Side-chain changes in a nanobody against a Hyphomicrobiales YPEB domain protein

The surface this nanobody covers combines a helix, several strands and their connecting loops, offering nonpolar side chains next to exposed backbone. It belongs to a peptidase propeptide and YPEB domain-containing protein from Hyphomicrobiales. All structures and binding effects described here are computed, not measured.

Target sequence: MVTLRISAVLFATALALSGTGTALAQGCLSPGEARQAVQNGEAISLSQVRGNLPGDVVSAQLCHGGGGLVYVVNVLGAGGKVERLQIDARSGAIAGR

Starting nanobody: EVQLVESGGGVVQPGGSLRLSCAASGFTVSSKIMYWYRQAAGIERELIASILRHGSTYYVDSVKGRFTISRDNSENTMYLQMNSLRAEDTGLYYCASYKRHPGANREKSYYWGQGTLVTVSS

Predicted starting complex, target first:
Amino acid sequence: MVTLRISAVLFATALALSGTGTALAQGCLSPGEARQAVQNGEAISLSQVRGNLPGDVVSAQLCHGGGGLVYVVNVLGAGGKVERLQIDARSGAIAGR
Amino acid sequence: EVQLVESGGGVVQPGGSLRLSCAASGFTVSSKIMYWYRQAAGIERELIASILRHGSTYYVDSVKGRFTISRDNSENTMYLQMNSLRAEDTGLYYCASYKRHPGANREKSYYWGQGTLVTVSS
């Protein structure tokens, strides 16, 4: 009589070490998650954001905001200062702080 | 150099319609994302609609299905068609576009028009 405890050895362990290396701790999407959000119509594409934003975009990342997805962008503002903006990912408008 | 001038506001009864215009100078209306905001008394300006450079549109839930944003490149003008107006639509309506070099906040990052007043009352 062989007692098979093997069924308990299942794949339950595969999920603990998911790749979260590029995601910020909370509120920001990984590059893959951001691509999926755009493909699903939950956000306008980053190229639309860059093409519609003023000035030089230094960095941009799709994150969760209080009213839905936002792009957190750093842009070169007046006088050469870098300004941080949140851009609503559906409307393309500057969100609240 | 850049100017935005709103017009078309007025007094209407609930259920009525108005069409707002935003005449632009200093840039082509299709070259930038453009916005309609409104401001009720005692409240900050709130976004109501946007139109992207390639023509895709966005509406906040409170106006979706009642308002339509559009533009006419030959007149260099953006429009807001407002149908089924309600008392809560009363306010000062502004058009806006991004500045080349944004400021520290939303108000300093946009060009704004002077606003056109919409009053919905019986």

Residues are numbered sequentially along each chain, not by an antibody convention. All three binding loops of the nanobody reach the target. In CDR1, Ile33 and Tyr35 lie against target Gly92. CDR2 meets target Gln48, Gly51 and Asn52 in the helix and the loop at Arg90 and Ser91, while CDR3 spreads over target Pro54, Leu85 and Ile94. Each step is made from, and compared with, the current lead, which at first is the starting design.

Step 1 is Y110A in CDR3, and predicted affinity decreases sharply. Binder Tyr110 rests against target Ile94 and hydrogen bonds to its backbone. Alanine has neither the ring nor the hydroxyl, and the variant cannot be placed reliably on the target. Losing that combination of nonpolar surface and polar bonding is the likely cause, and Tyr110 stays.

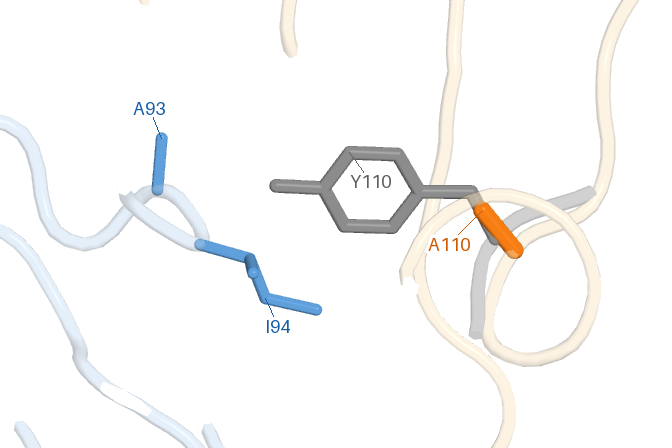
Y110A is overlaid on the earlier design's pose, with the old side chain in gray, the new one in orange, and target Ala93 and Ile94 in blue. Throughout, dashed lines are the polar contacts of just the one model drawn; some don't hold up in repeat predictions, and the text doesn't count them.

Step 2, Y98P/P102A, gives a large predicted loss. In the binder's CDR3, Tyr98 lies against target Asn52, Leu53, Pro54 and Ile94 and bonds to the Gly92 backbone, while binder Pro102 meets target Pro54, Val75 and Leu85. No dependable complex emerges for the variant. Removing one proline and adding another could reshape the loop as well as strip away contact surface, but the pair does not show which substitution matters more. Neither is kept.

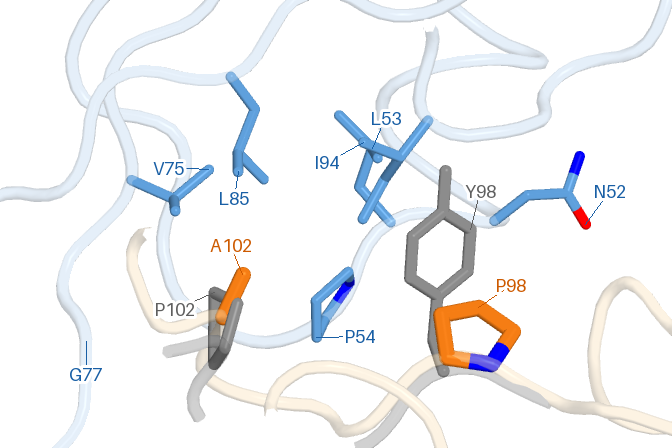
Y98P/P102A is superimposed on the earlier pose, near target residues including Pro54, Leu85 and Ile94.

Step 3 makes Y98D alone, which is predicted to be severely damaging. A short, negatively charged side chain replaces the ring that lies among target Leu53, Pro54 and Ile94, and the binding arrangement becomes uncertain. Aspartate probably cannot fill this space, and burying a charge among nonpolar groups is generally costly. The starting design remains the current lead.

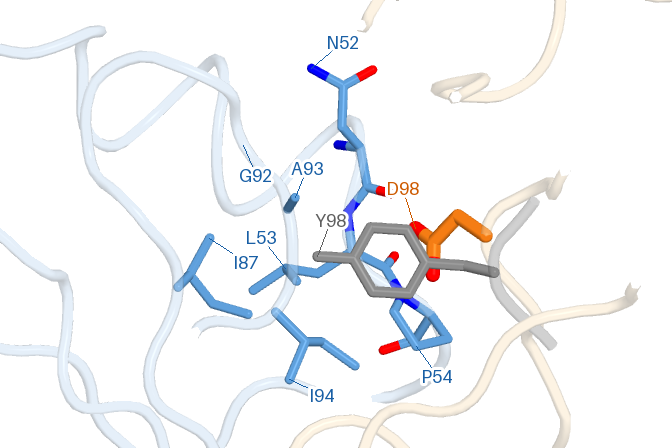
Y98D is laid onto the earlier pose, with target Leu53, Pro54, Gly92 and Ile94 among the surrounding residues.

In step 4, G103S in CDR3, predicted affinity increases. Binder Gly103 only grazes target Glu83 and Leu85, and serine does much the same while also brushing Ile94. Elsewhere, binder Leu52 gains contact with target Asn52, binder Arg53 stops packing against target Gly51, and binder Arg100 loses its backbone hydrogen bond to target Gly55. These shifts do not clearly explain the gain. Serine is less flexible than glycine, so it may steady the loop. This variant becomes the current lead.

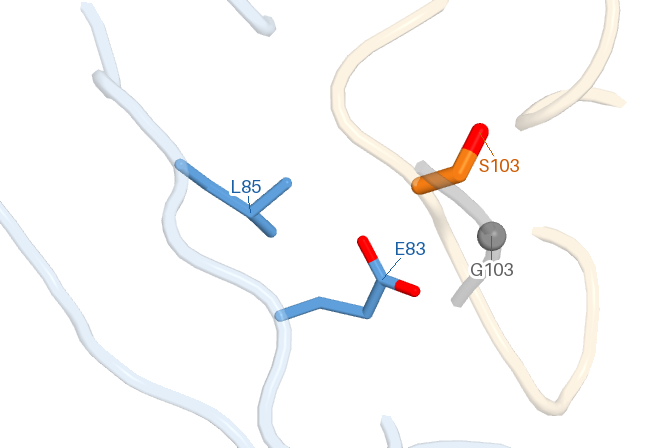
G103S is shown beside target Glu83 and Leu85.

With Y58Q/R100V in step 5, the modelled interaction gets much weaker. Binder Tyr58 in CDR2 lies against target Arg90 and Ser91, whereas binder Arg100 in CDR3 only skims target Pro54 and Gly55. The variant has no trustworthy placement. Glutamine lacks the flat face that a ring can offer an arginine, and branched valine might alter the loop, so either could be responsible. Both are dropped.

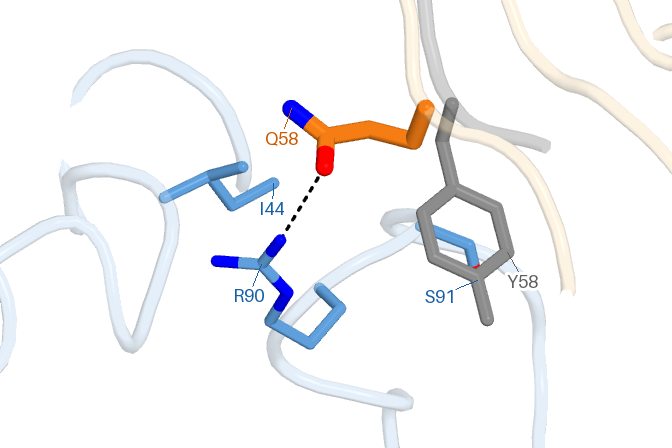
Y58Q appears with target Ile44, Arg90 and Ser91.

Step 6, K99R in CDR3, is predicted to be tolerated, with little change either way. Lysine and arginine are both long and positively charged, and each makes only glancing contact with target Pro54. That similarity fits the neutral result, and the current lead keeps Lys99.

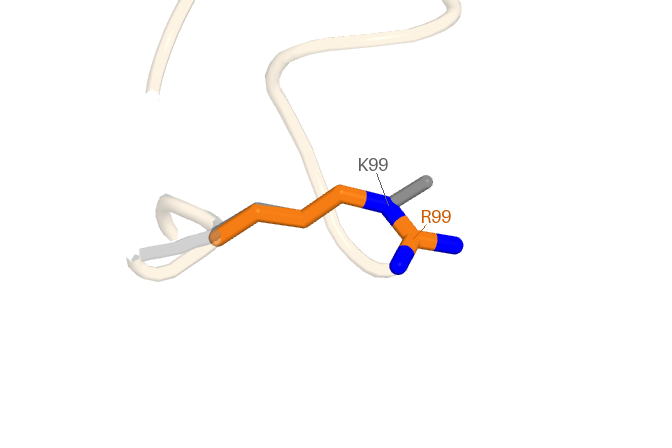
K99R is shown with no target residue close enough to be drawn.

Step 7 combines I33Q/K99D, and predicted affinity decreases steeply. Binder Ile33 fits against target Asn52 and Gly92, and glutamine replaces its compact nonpolar surface with a flexible polar one. Aspartate meanwhile reverses the charge at binder position 99, on the edge of the interface. The closer contacts of Ile33 make its loss a plausible cause, but there is no reliable structure or single substitution to confirm it. The current lead is unchanged.

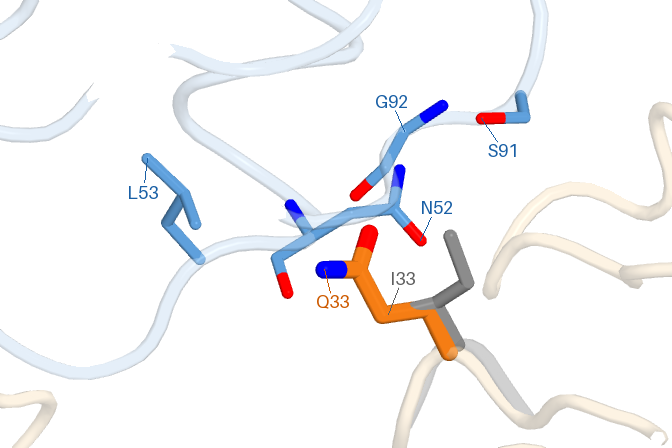
I33Q is placed on the earlier pose beside target Asn52, Leu53, Ser91 and Gly92.

Step 8 is Y35S in CDR1, a large predicted loss. Binder Tyr35 covers target Gly92 and Ala93 and hydrogen bonds to the Gly92 backbone. Serine has a hydroxyl too, but on a much shorter side chain, and the variant finds no convincing fit. Such small target residues probably need a large partner to fill the space above them. Serine is not adopted.

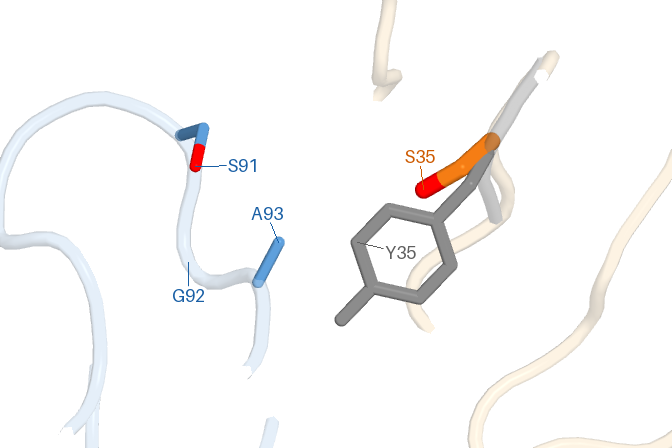
Y35S is overlaid on the earlier pose next to target Ser91, Gly92 and Ala93.

Y98S, in step 9, makes the modelled interaction far weaker. In the current lead, Tyr98 contacts target Leu53, Pro54 and Ile94 and bonds to the Gly92 backbone, whereas the serine variant's position on the target is unresolved. Since uncharged serine also fares badly, the charge of aspartate is unlikely to be the whole explanation for step 3. Proline, aspartate and serine all lack the ring and its reach, and Tyr98 is retained.

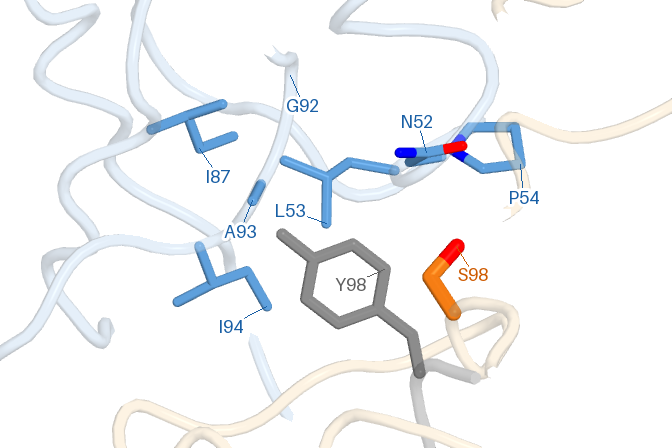
Y98S is shown among target residues including Leu53, Pro54, Gly92 and Ile94.

Step 10 introduces R53G in CDR2, and predicted affinity decreases. Binder Arg53 hydrogen bonds to the backbone of target Gly51 and leans on target Asn52, to which its own backbone also bonds. Glycine preserves only that last bond, which needs no side chain. The arginine side chain thus seems to add useful grip on the helix, and it stays.

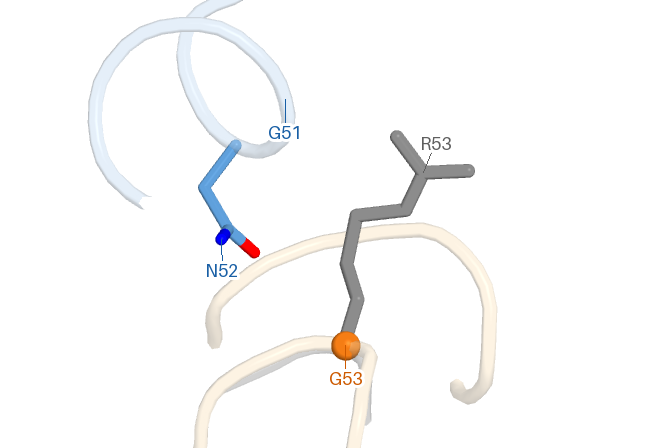
R53G is seen beside target Gly51 and Asn52.

Step 11, H101N in CDR3, is predicted to be highly damaging. Binder His101 sits against target Gly77 and Ala78 on a strand, and the asparagine variant yields no credible complex. Asparagine can mimic some of the hydrogen bonding of histidine, but the contact here is packing, which a flat ring probably supplies better. The current lead keeps His101.

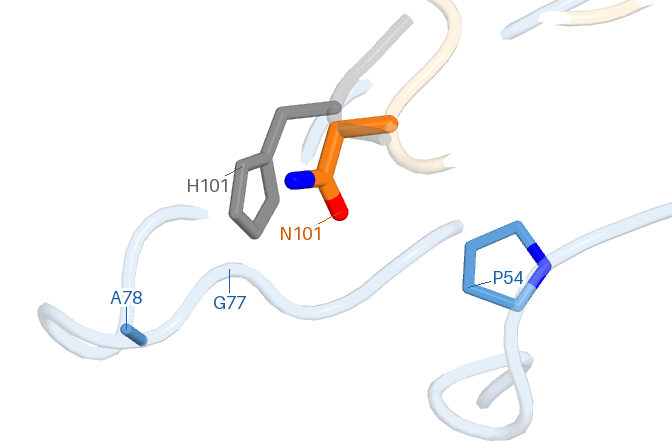
H101N appears with target Pro54, Gly77 and Ala78.

Step 12 pairs L52H/R53L in CDR2 and brings a large predicted loss. Binder Leu52 nestles against target Ile44, Gln48 and Asn52, and histidine exchanges this for a hydrogen bond to the target Ser91 backbone. Leucine at binder position 53 gives up the bonds of arginine and merely brushes target Gln48 and Gly51. Binder Ile33, Tyr35 and Tyr98 gain contacts with target Asn52, but binder Ile33, Leu47 and Tyr98 lose their packing against target Gly92, Ala93 and Pro54, respectively. The new hydrogen bonds apparently do not repay what is lost, and the pair is discarded.

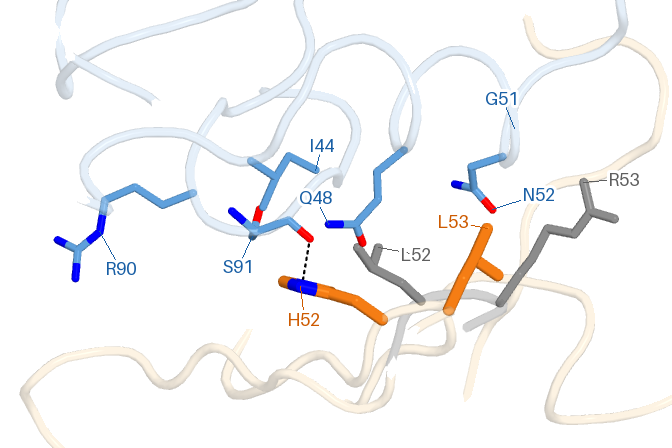
L52H/R53L is shown with target Ile44, Gln48, Gly51, Asn52, Arg90 and Ser91.

In step 13, S50N/R53S in CDR2, predicted affinity decreases greatly. Binder Ser50 and Arg53 bond to the backbone of target Ser91 and Gly51, respectively, and the variant's contacts cannot be assigned with confidence. Shortening Arg53 probably costs something, as in step 10. The larger loss here may mean that asparagine crowds position 50, though that substitution is not tested alone. Neither is carried forward.

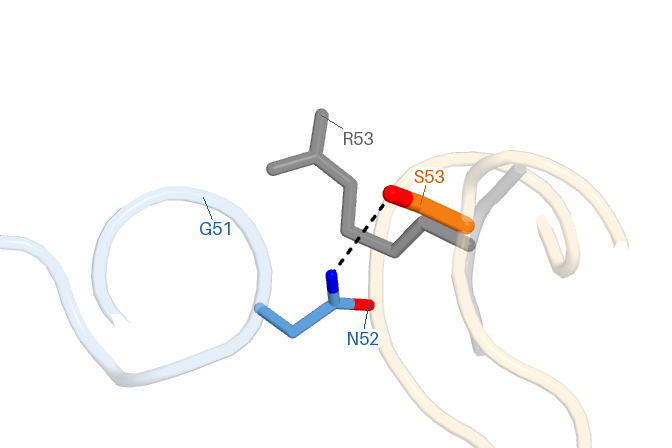
R53S is drawn next to target Gly51 and Asn52.

Step 14, R100D/A104R in CDR3, weakens the modelled interaction. Binder position 100 remains in only faint contact with target Pro54. Binder Ala104 lightly touches target Glu83, Arg84, Leu85 and Ile94, and arginine there bonds to the Arg84 backbone but also comes close to target Arg97. Repulsion between these positive charges may outweigh both the new bond and the renewed packing of binder Arg53 against target Gly51, although the aspartate could also contribute. The current lead stands.

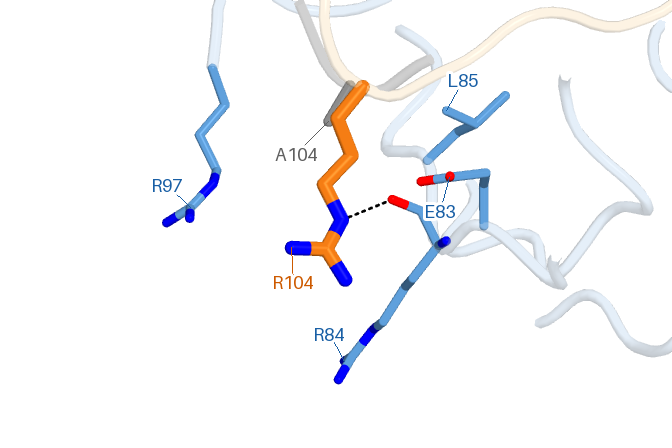
A104R is shown near target Glu83, Arg84, Leu85 and Arg97.

Step 15 combines H54D/A104Q, which is predicted to be advantageous. In CDR2, aspartate keeps the hydrogen bond that binder His54 makes to target Gln48 but loses the packing, and binder Ser56 gains a bond to the same glutamine. In CDR3, Gln104 reaches beyond the light contacts of alanine to bond with the backbone of target Gln86 and Ala95, without bringing a positive charge toward target Arg97. The added polar contacts may explain the gain, but neither substitution can be credited alone. Both join G103S in the current lead.

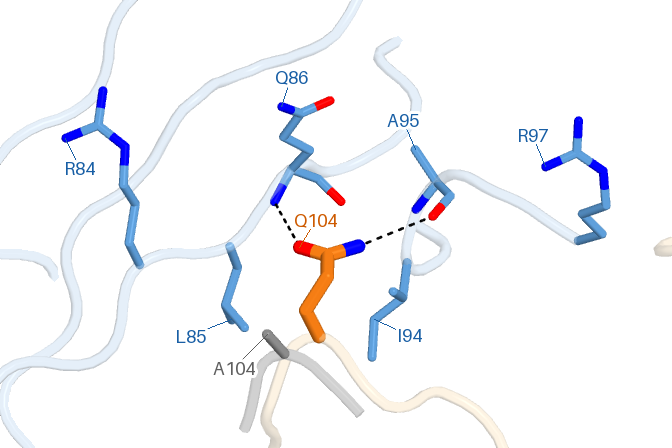
A104Q appears among target residues including Gln86, Ala95 and Arg97.

Step 16 is Y35F in CDR1, and the modelled interaction gets stronger. Phenylalanine still covers target Gly92 and Ala93 but cannot hydrogen bond to Gly92. Elsewhere, binder Tyr98 gains a bond to the target Ile94 backbone, binder Ser56 loses its bond to target Gln48, and binder Lys64 in the framework comes near the like-charged target Arg90. Read alongside Y35S, this suggests that the ring is what matters at position 35. A buried hydroxyl must shed water, and its hydrogen bond may not repay that cost. Phe35 enters the current lead.

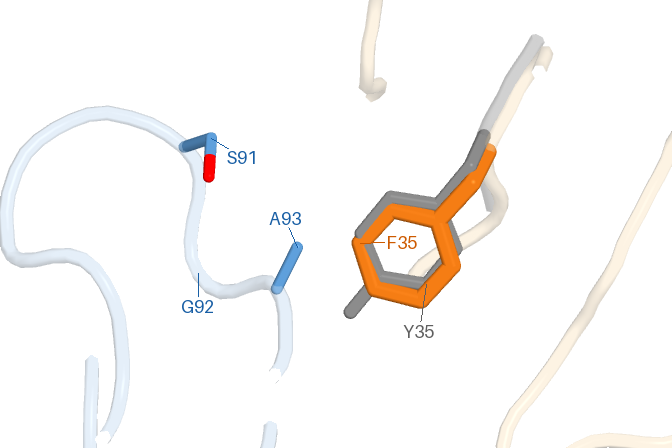
Y35F is shown against target Ser91, Gly92 and Ala93.

Step 17, Q104W in CDR3, leaves predicted affinity about the same. In the current lead's model, Gln104 now only grazes target Arg84 and Leu85, so its bonds in step 15 may be easily lost. Tryptophan lies against target Arg97, and binder Lys64 is no longer close to target Arg90. These changes look favorable yet bring no clear predicted gain, which the contacts do not explain. Gln104 stays.

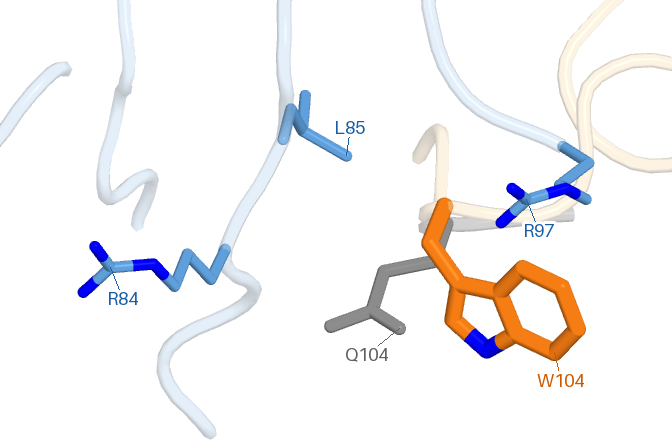
Q104W is seen with target Arg84, Leu85 and Arg97.

The best design overall is the variant from step 16. It carries Y35F/H54D/G103S/A104Q, has a confidently modelled interface and shows a large predicted gain over the start.

Its sequence: EVQLVESGGGVVQPGGSLRLSCAASGFTVSSKIMFWYRQAAGIERELIASILRDGSTYYVDSVKGRFTISRDNSENTMYLQMNSLRAEDTGLYYCASYKRHPSQNREKSYYWGQGTLVTVSS

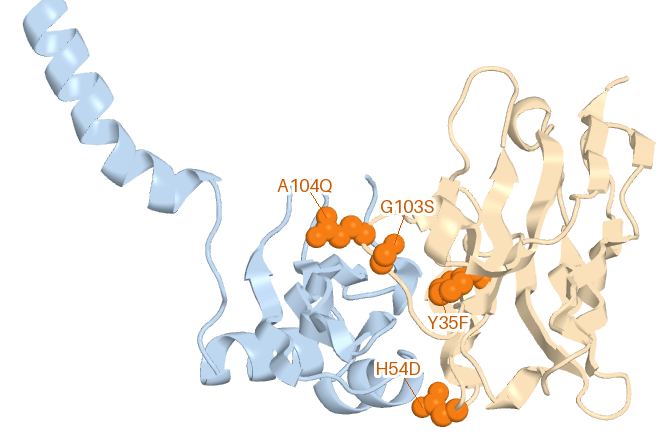
The whole final complex is shown with the target in pale blue, the binder in pale orange and the side chains that differ from the start as orange spheres.

Against this target, the predictions favor rings laid over small or nonpolar residues, supported by hydrogen bonds to exposed backbone. The clearest cases are binder Tyr98 and Tyr110 around target Ile94, binder His101 over target Gly77 and Ala78, and an aromatic ring at binder position 35, preferably phenylalanine, over target Gly92 and Ala93. Binder Arg53 is favored for its reach to the target helix. Nonpolar Ile33, Leu52 and Pro102, small polar Ser50 and aromatic Tyr58 also look worth keeping in the binder, although their evidence comes only from paired substitutions.

The edges of the interface allow more variation. There the predictions favor serine over glycine at binder position 103 and Asp54 together with Gln104, and they tolerate arginine at 99 and tryptophan at 104. They argue against replacing the interface rings with short side chains, against trading close packing in CDR2 for new hydrogen bonds and, more tentatively, against placing a positive charge beside target Arg97.